The target is an ASCH domain-containing protein from Campylobacterota.

Target sequence: MLYKVKAKFHEDLLKEFFKKLTDGTIENQKPDGLEMINSMKKAKIVEANSVAWYEQCFCETPLNHERTTVYDRYFTEFETTLVDEAKDDIIGDSFWEYMEVL

Starting minibinder sequence: MKEYLEELIKEIEKFYEKNKDKMSEEDLEDFKYLYQALVNFAKMVKDDPKKAVKKFQAFINMYFTAFKQPIFSEIKKIFEKKLEEMKAYAASN

Predicted starting complex, target first:
């Protein structure tokens, strides 16, 4: 299933998060590691301390494995919406590029 | 489309019973995850045939990119055969 996601990030933890996104920690997590990385590379900062993206997930509840293993440390206030397809409709600065320069 | 996925679940159960003694601890963990994910997917799929095929293709891509052990190449073939059956049905409807 595909979800449009919005969440608030913890600014003070982003350096740690980006390290996990780039050092193999998240990449080697099965089955969702690569999807999480690809999702974060496309994520946009849409408001102060908020990001939005599209993510593929087949968990019983939306993003449950991703949240319990990775995302809940770095994000709060998750909003997930089931969608049929990703659209080019999320406007904002790249979250990945923001994290790269921290 | 649910009937195709229920048939697949039974085929995967049969594969497990035949092959469980060849599976490492890691193979068994990944198989359990895949099996539970397939059961959940079969419950959730309620779309028209073409949408169901697209979603099932995405399911296959995600899990078989992640699960690369040799035993999963055999399991992937079973999934891909079912996908082709579902595509044929969707093309007729």
């Amino acid at each position: 299933m595909l979800y449009k996601v919005k969440a608030k990030f913890h600014e003070d933890l982003l350096k740690e998060f980006f390290k996990k996104l780039t050092d193999g920690t998240i990449e080697n997590q099965k089955p969702d590691g690569l999807e999480m990385i690809n999702s974060m590379k496309k994520a946009k900062i849409v408001e102060a301390n908020s990001v939005a993206w599209y993510e593929q997930c087949f968990c019983e509840t939306p993003l449950n494995h991703e949240r319990t293993t990775v995302y809940d440390r770095y994000f709060t206030e998750f909003e997930t919406t089931l969608v049929d397809e990703a659209k080019d409709d999320i406007i904002g600065d790249s979250f990945w590029e923001y994290m790269e320069v921290l | 489309m649910k009937e195709y996925l229920e048939e697949l679940i039974k085929e995967i159960e049969k594969f497990y019973e035949k092959n469980k003694d060849k599976m490492s601890e890691e193979d068994l963990e990944d198989f359990k995850y895949l099996y539970q994910a397939l059961v959940n997917f079969a419950k959730m799929v309620k779309d028209d045939p073409k949408k169901a095929v697209k979603k099932f293709q995405a399911f296959i891509n995600m899990y078989f990119t992640a699960f690369k052990q040799p035993i999963f190449s055999e399991i992937k073939k079973i999934f891909e055969k079912k996908l082709e059956e579902m595509k044929a049905y969707a093309a007729s409807n």

All structures and binding outcomes described here are computed predictions, not measurements.

## Candidate 1: two tyrosines

With the starting design as the baseline, what does Tyr33→Ile/Tyr63→Leu do in binder helices 2 and 3?

Result: The candidate ranks worse, so the baseline stays. Tyr33 lies against target Pro31 and His65 and hydrogen-bonds to the histidine, whereas Ile33 meets target Lys30 and Pro31. Tyr63 covers target Pro31 and Phe58, but Leu63 only grazes the proline. Flat aromatic rings may fit these ring-shaped target residues better than branched chains do.

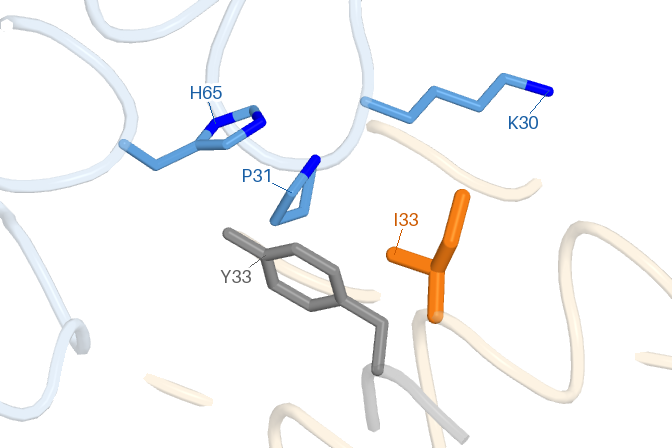
Tyr33→Ile near target Lys30, Pro31 and His65, with the old side chain gray, the new one orange and target residues blue. Here and below, any dashes link polar atoms that lie close in one sampled model; the text counts only contacts that most of the models share.

## Candidate 2: two charges

How does the binder fare with Asp30→Leu/Lys51→Ser, which removes a charge from each of helices 2 and 3?

Result: It ranks lower, and neither substitution is kept. Leu30 rests against target Lys30 but cannot form aspartate's salt bridge, and binder Glu26 loses its bridge to that lysine too. Ser51 gives up the bridge to target Asp84. Binder Lys55 takes over that pairing, apparently without making up for the losses.

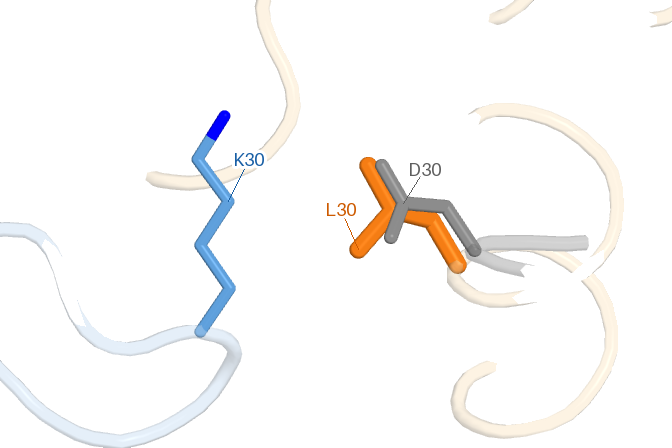
Asp30→Leu beside target Lys30.

## Candidate 3: positions 45 and 63

What follows from Val45→Phe/Tyr63→Ile, in a binder loop and helix 3?

Result: Binding is predicted to diminish sharply, and the pair is dropped. Either residue at binder position 45 only brushes target Met1. Ile63 loses tyrosine's hold on target Pro31 and Phe58, while binder Tyr33 parts from target His65. Losing the ring at position 63 is a plausible common cause here and in candidate 1.

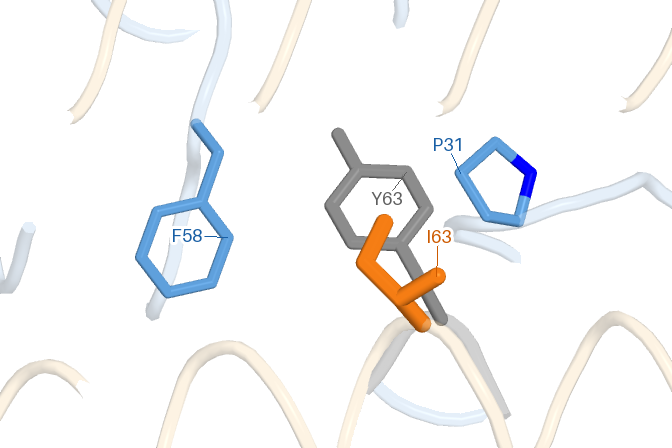
Tyr63→Ile with target Pro31 and Phe58.

## Candidate 4: along helix 3

Does Lys55→Ile/Met62→His, both in binder helix 3, help or hurt?

Result: This candidate ranks worse and is set aside. Ile55 keeps the contact with target Met1 and adds Phe58. His62 stays against target Phe58 but trades Asp32 for Pro31, and binder Tyr33 loses its hydrogen bond. A rigid, polar ring may fit less well than flexible methionine, though the two substitutions cannot be judged separately.

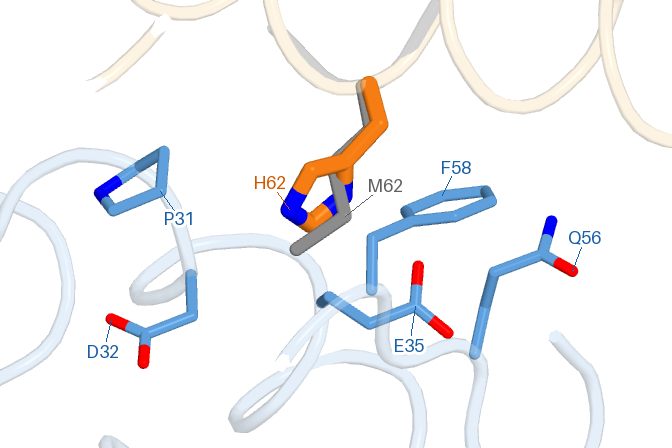
Met62→His among target Pro31, Asp32, Glu35, Gln56 and Phe58.

## Candidate 5: alanine and arginine

Where does Glu26→Ala/Lys55→Arg, in helices 2 and 3, place the binder?

Result: It ranks about the same, leaving the baseline in place. Ala26 cannot keep the salt bridge to target Lys30, while Arg55 stays on target Met1 and adds a bridge to Asp84. The loss and gain may cancel, or neither may matter much.

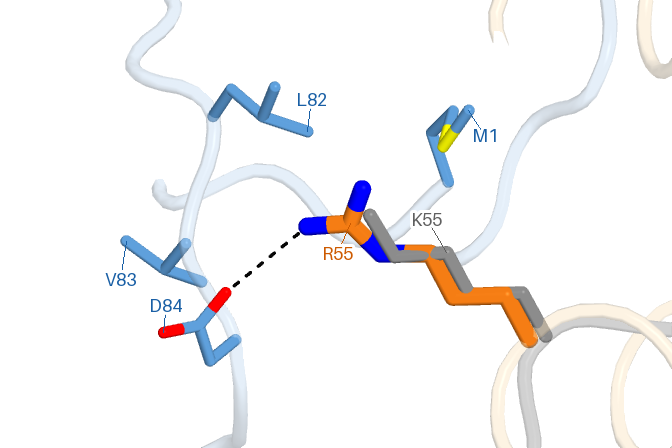
Lys55→Arg near target Met1, Leu82, Val83 and Asp84.

## Candidate 6: side-chain length

What happens when Asp30→Glu/Tyr63→Ser lengthens a side chain in binder helix 2 and shortens one in helix 3?

Result: By the model, the candidate is far less likely to bind, and it is discarded. Glu30 preserves the salt bridge to target Lys30, but little Ser63 no longer reaches target Pro31 or Phe58. With the charge pairing intact, suspicion again falls on the missing tyrosine.

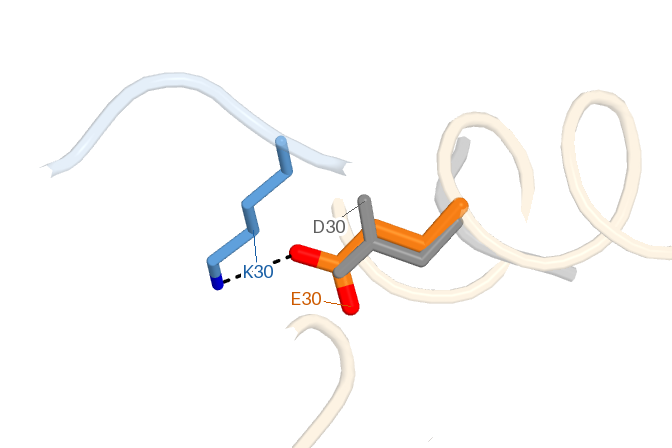
Asp30→Glu next to target Lys30.

## Candidate 7: positions 59 and 69

How does Phe59→Asn/Gln69→Glu, in binder helix 3 and the following loop, compare with the baseline?

Result: It ranks far lower and is not kept. In the baseline, binder Phe59 sits against target Phe58, and Gln69 only skims target Lys30. The candidate cannot be placed reliably on the target, so its contacts are unknown. Replacing a hydrophobic contact residue with a small amide seems the likelier cause.

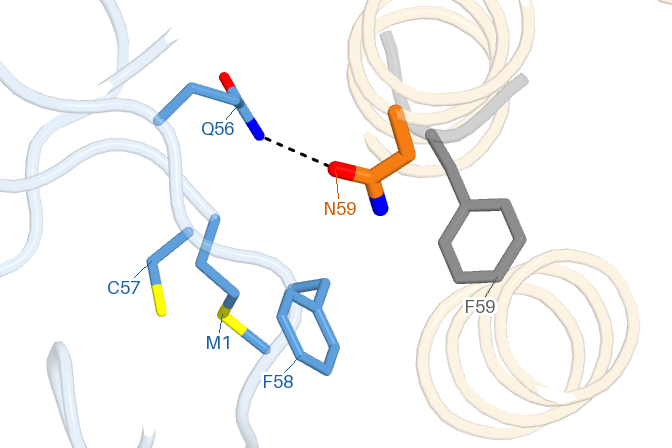
Phe59→Asn with target Met1, Gln56, Cys57 and Phe58.

## Candidate 8: the end of helix 3

What is the effect of Ala66→Glu/Phe67→Tyr, where binder helix 3 runs into a loop?

Result: The pair ranks worse, and the baseline holds. Glu66 extends alanine's contact with target Pro31 to Lys30 and Leu34, and Tyr67 covers target Lys30 and Pro31 as phenylalanine does. However, binder Tyr33 loses both its contact with target Pro31 and its hydrogen bond to His65. Added bulk around the proline may unsettle the neighboring fit.

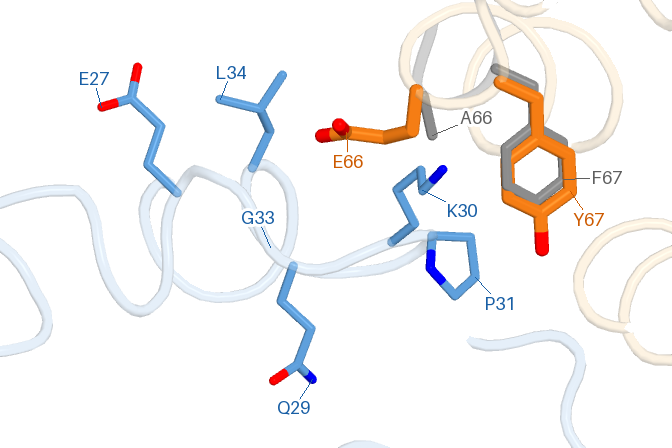
Ala66→Glu/Phe67→Tyr near target residues including Lys30, Pro31 and Leu34.

## Candidate 9: two aromatic rings

How does the binder respond to Tyr33→Arg/Phe67→Leu, in helix 2 and the loop after helix 3?

Result: Its rank is essentially unchanged, and the baseline remains. Arg33 keeps target Pro31 but loses His65, while Leu67 leaves the proline and hardly reaches target Lys30. New contacts, from binder Lys55 to target Asp84 and binder Met62 to target Glu35, might compensate. Both also appear in much poorer candidates, so the contacts do not fully explain this tolerance.

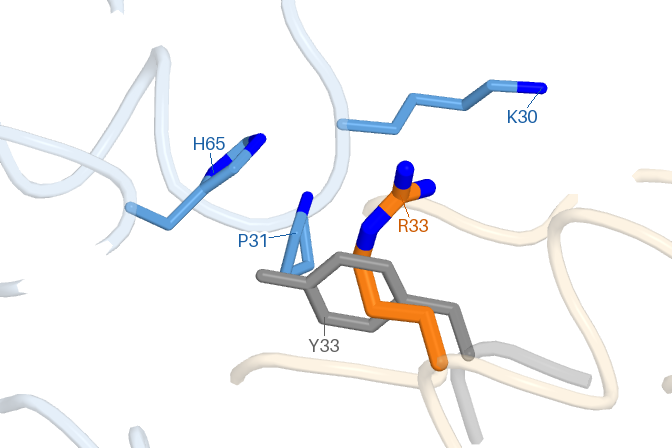
Tyr33→Arg alongside target Lys30, Pro31 and His65.

## Candidate 10: aspartate and histidine

Which way does Glu26→Asp/Phe59→His, in binder helices 2 and 3, move the ranking?

Result: The candidate ranks far worse and is dropped. The shorter Asp26 loses the salt bridge to target Lys30, and binder Tyr33 separates from target His65. His59 still lies against target Phe58. Because candidate 5 tolerates losing the same bridge, histidine's polarity at a hydrophobic contact is the stronger suspect.

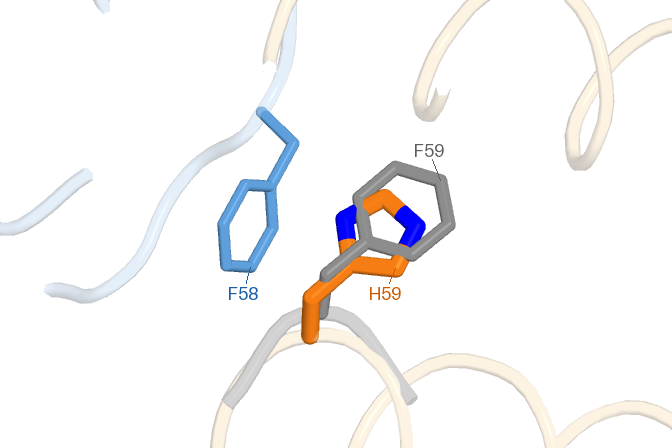
Phe59→His beside target Phe58.

## Candidate 11: along helix 2

What comes of Tyr33→Phe/Phe41→Leu, both in binder helix 2?

Result: It ranks better and becomes the baseline. Phe33 keeps a ring against target Pro31 and His65 without the hydrogen bond, suggesting that the hydroxyl is dispensable. Leu41 retains target Phe58 but releases Met1, and binder Asn40 gains a hydrogen bond to the backbone of target Phe58. The trimmed side chains may let the helix settle more comfortably, though neither can be credited alone.

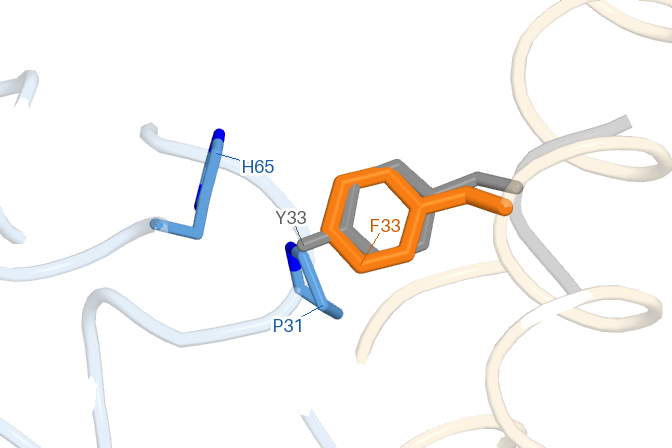
Tyr33→Phe with target Pro31 and His65.

## Candidate 12: two lysines

On this new baseline, does Lys51→Leu/Lys55→Asn in binder helix 3 make a difference?

Result: The pair is predicted to boost binding, and both substitutions carry forward. Leu51 rests against target Asp84 without lysine's salt bridge, and Asn55 maintains the contact with target Met1. No added contact explains the gain. Shorter side chains may simply give up less freedom of movement at the interface than lysines do.

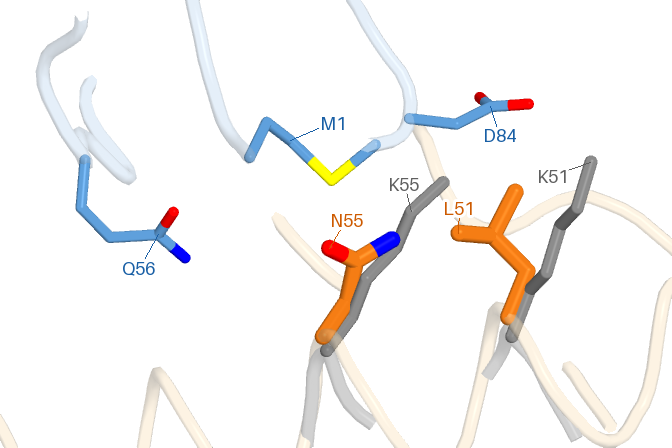
Lys51→Leu/Lys55→Asn near target Met1, Gln56 and Asp84.

## Candidate 13: valine and methionine

What if Leu51→Val/Ala58→Met redistributes bulk along binder helix 3?

Result: The design ranks lower, so candidate 12 remains the baseline. Val51 still meets target Asp84. Binder Ala58 has only marginal contact with target Gln56 and Phe58, whereas Met58 presses against Gln56 and forms a backbone hydrogen bond with it. These gains do not explain the decline; valine's weaker preference for helices may contribute.

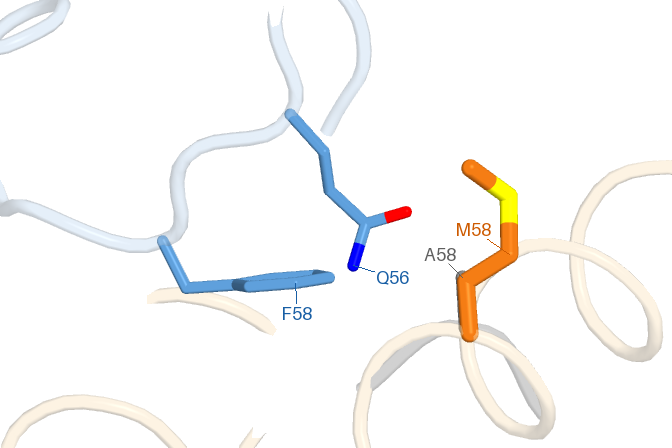
Ala58→Met next to target Gln56 and Phe58.

## Candidate 14: positions 44 and 55

How does Met44→Leu/Asn55→Tyr, in binder helices 2 and 3, turn out?

Result: The model finds it less likely to bind, and it is set aside. Both positions keep their contact with target Met1, and Tyr55 adds a hydrogen bond to the backbone of target Val83. The contacts offer no clear cause, but they show that an extra hydrogen bond need not raise a design's rank.

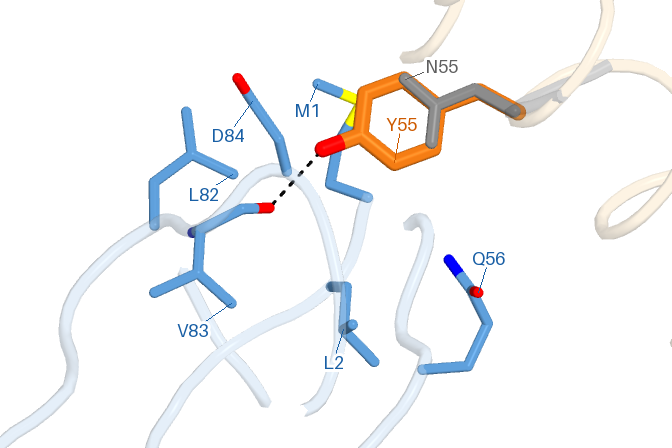
Asn55→Tyr among target residues including Met1, Val83 and Asp84.

## Candidate 15: isoleucine and asparagine

Where does Ala37→Ile/Leu51→Asn, in binder helices 2 and 3, land?

Result: It ranks far below the baseline and is discarded. Ile37, like alanine, only brushes target Phe58. Asn51 retains little of leucine's contact with target Asp84, and binder Asn40 comes away from target Cys59. Looser packing may be responsible, and both new residues also favor helices less than those they replace.

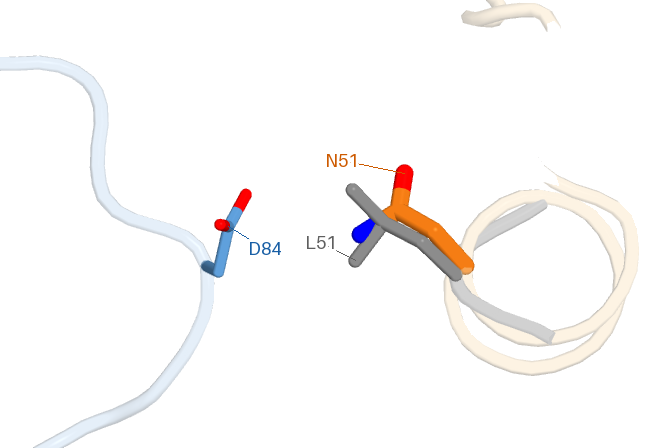
Leu51→Asn beside target Asp84.

## Candidate 16: a shift in charge

What does Lys54→Asn/Phe67→Asp do in binder helix 3 and the loop beyond?

Result: Predicted binding diminishes, so the baseline stands. Asn54 loses lysine's faint contact with target Asp84 and Glu85. Asp67 gives up target Lys30 and Pro31, forming no steady salt bridge to the lysine, and binder Ala66 also leaves the proline. Since leucine is tolerated at position 67 in candidate 9, a small, charged side chain may be the difficulty.

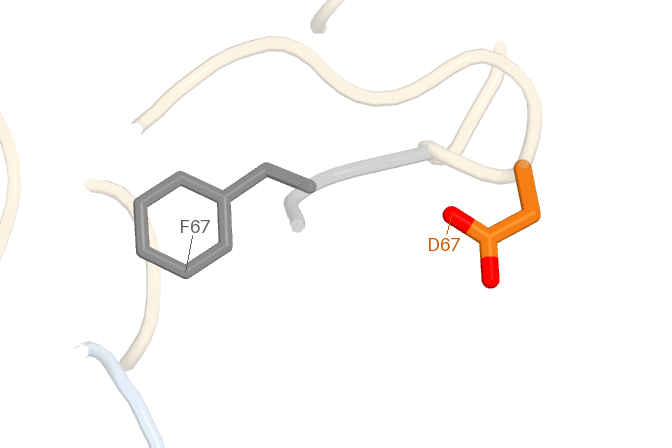
Phe67→Asp, with the old binder laid onto the new pose and no target residue near enough to draw.

## Candidate 17: positions 43 and 59

How does the binder rank with Lys43→Arg/Phe59→Leu in helices 2 and 3?

Result: It ranks higher, and both substitutions are kept. Arg43, like lysine, only grazes target Glu60. Leu59 preserves the contact with target Phe58, and binder Asp30 now nestles against target Lys30 in addition to pairing with its charge. Set beside asparagine and histidine, leucine suggests that position 59 needs hydrophobicity more than a ring, although Arg43 may share the credit.

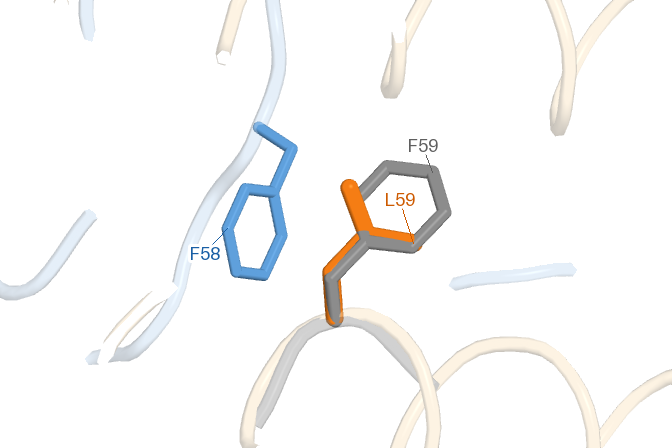
Phe59→Leu with target Phe58.

## What the predictions favor

Candidate 17 is the best overall, ranking far above the start with a confidently predicted interface. It carries Tyr33→Phe/Phe41→Leu/Lys43→Arg/Lys51→Leu/Lys55→Asn/Phe59→Leu.

Final sequence: MKEYLEELIKEIEKFYEKNKDKMSEEDLEDFKFLYQALVNLARMVKDDPKLAVKNFQALINMYFTAFKQPIFSEIKKIFEKKLEEMKAYAASN

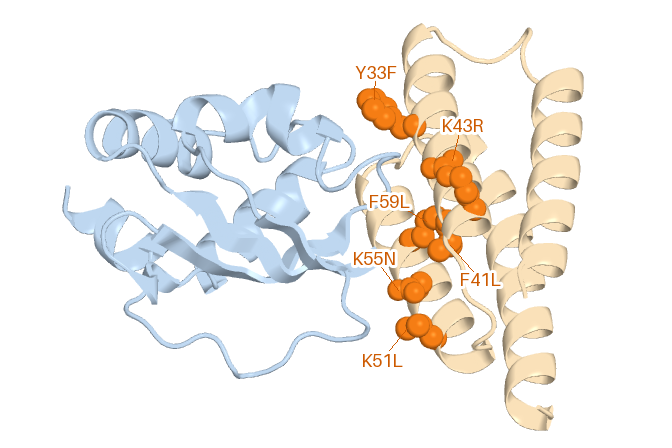
The whole final complex, with the target pale blue, the binder pale orange and side chains that differ from the start as orange spheres.

Because substitutions come in pairs, preferences at single positions are inferences. Chiefly, the predictions favor a hydrophobic surface over target Pro31 and Phe58. Binder Tyr63 spans both, Phe33, Ala66 and Phe67 surround the proline, and Leu59 and Met62 meet the phenylalanine. The ring at binder position 33 also reaches target His65 and needs no hydroxyl.

Around this core, the favored binder offers acidic Asp30 and Glu26 to target Lys30, with Glu26 apparently the more dispensable, and the amide of Asn40 to the backbone of target Phe58. Binder Met44 and Asn55 meet target Met1, while Leu51 suits target Asp84 without a salt bridge.

The predictions argue against replacing binder Tyr63 with a smaller, nonaromatic side chain, putting polar residues at position 59, shortening Leu51, or placing histidine at 62 or acids at 66 and 67. They favor preserving the central hydrophobic fit over collecting extra contacts at its edges.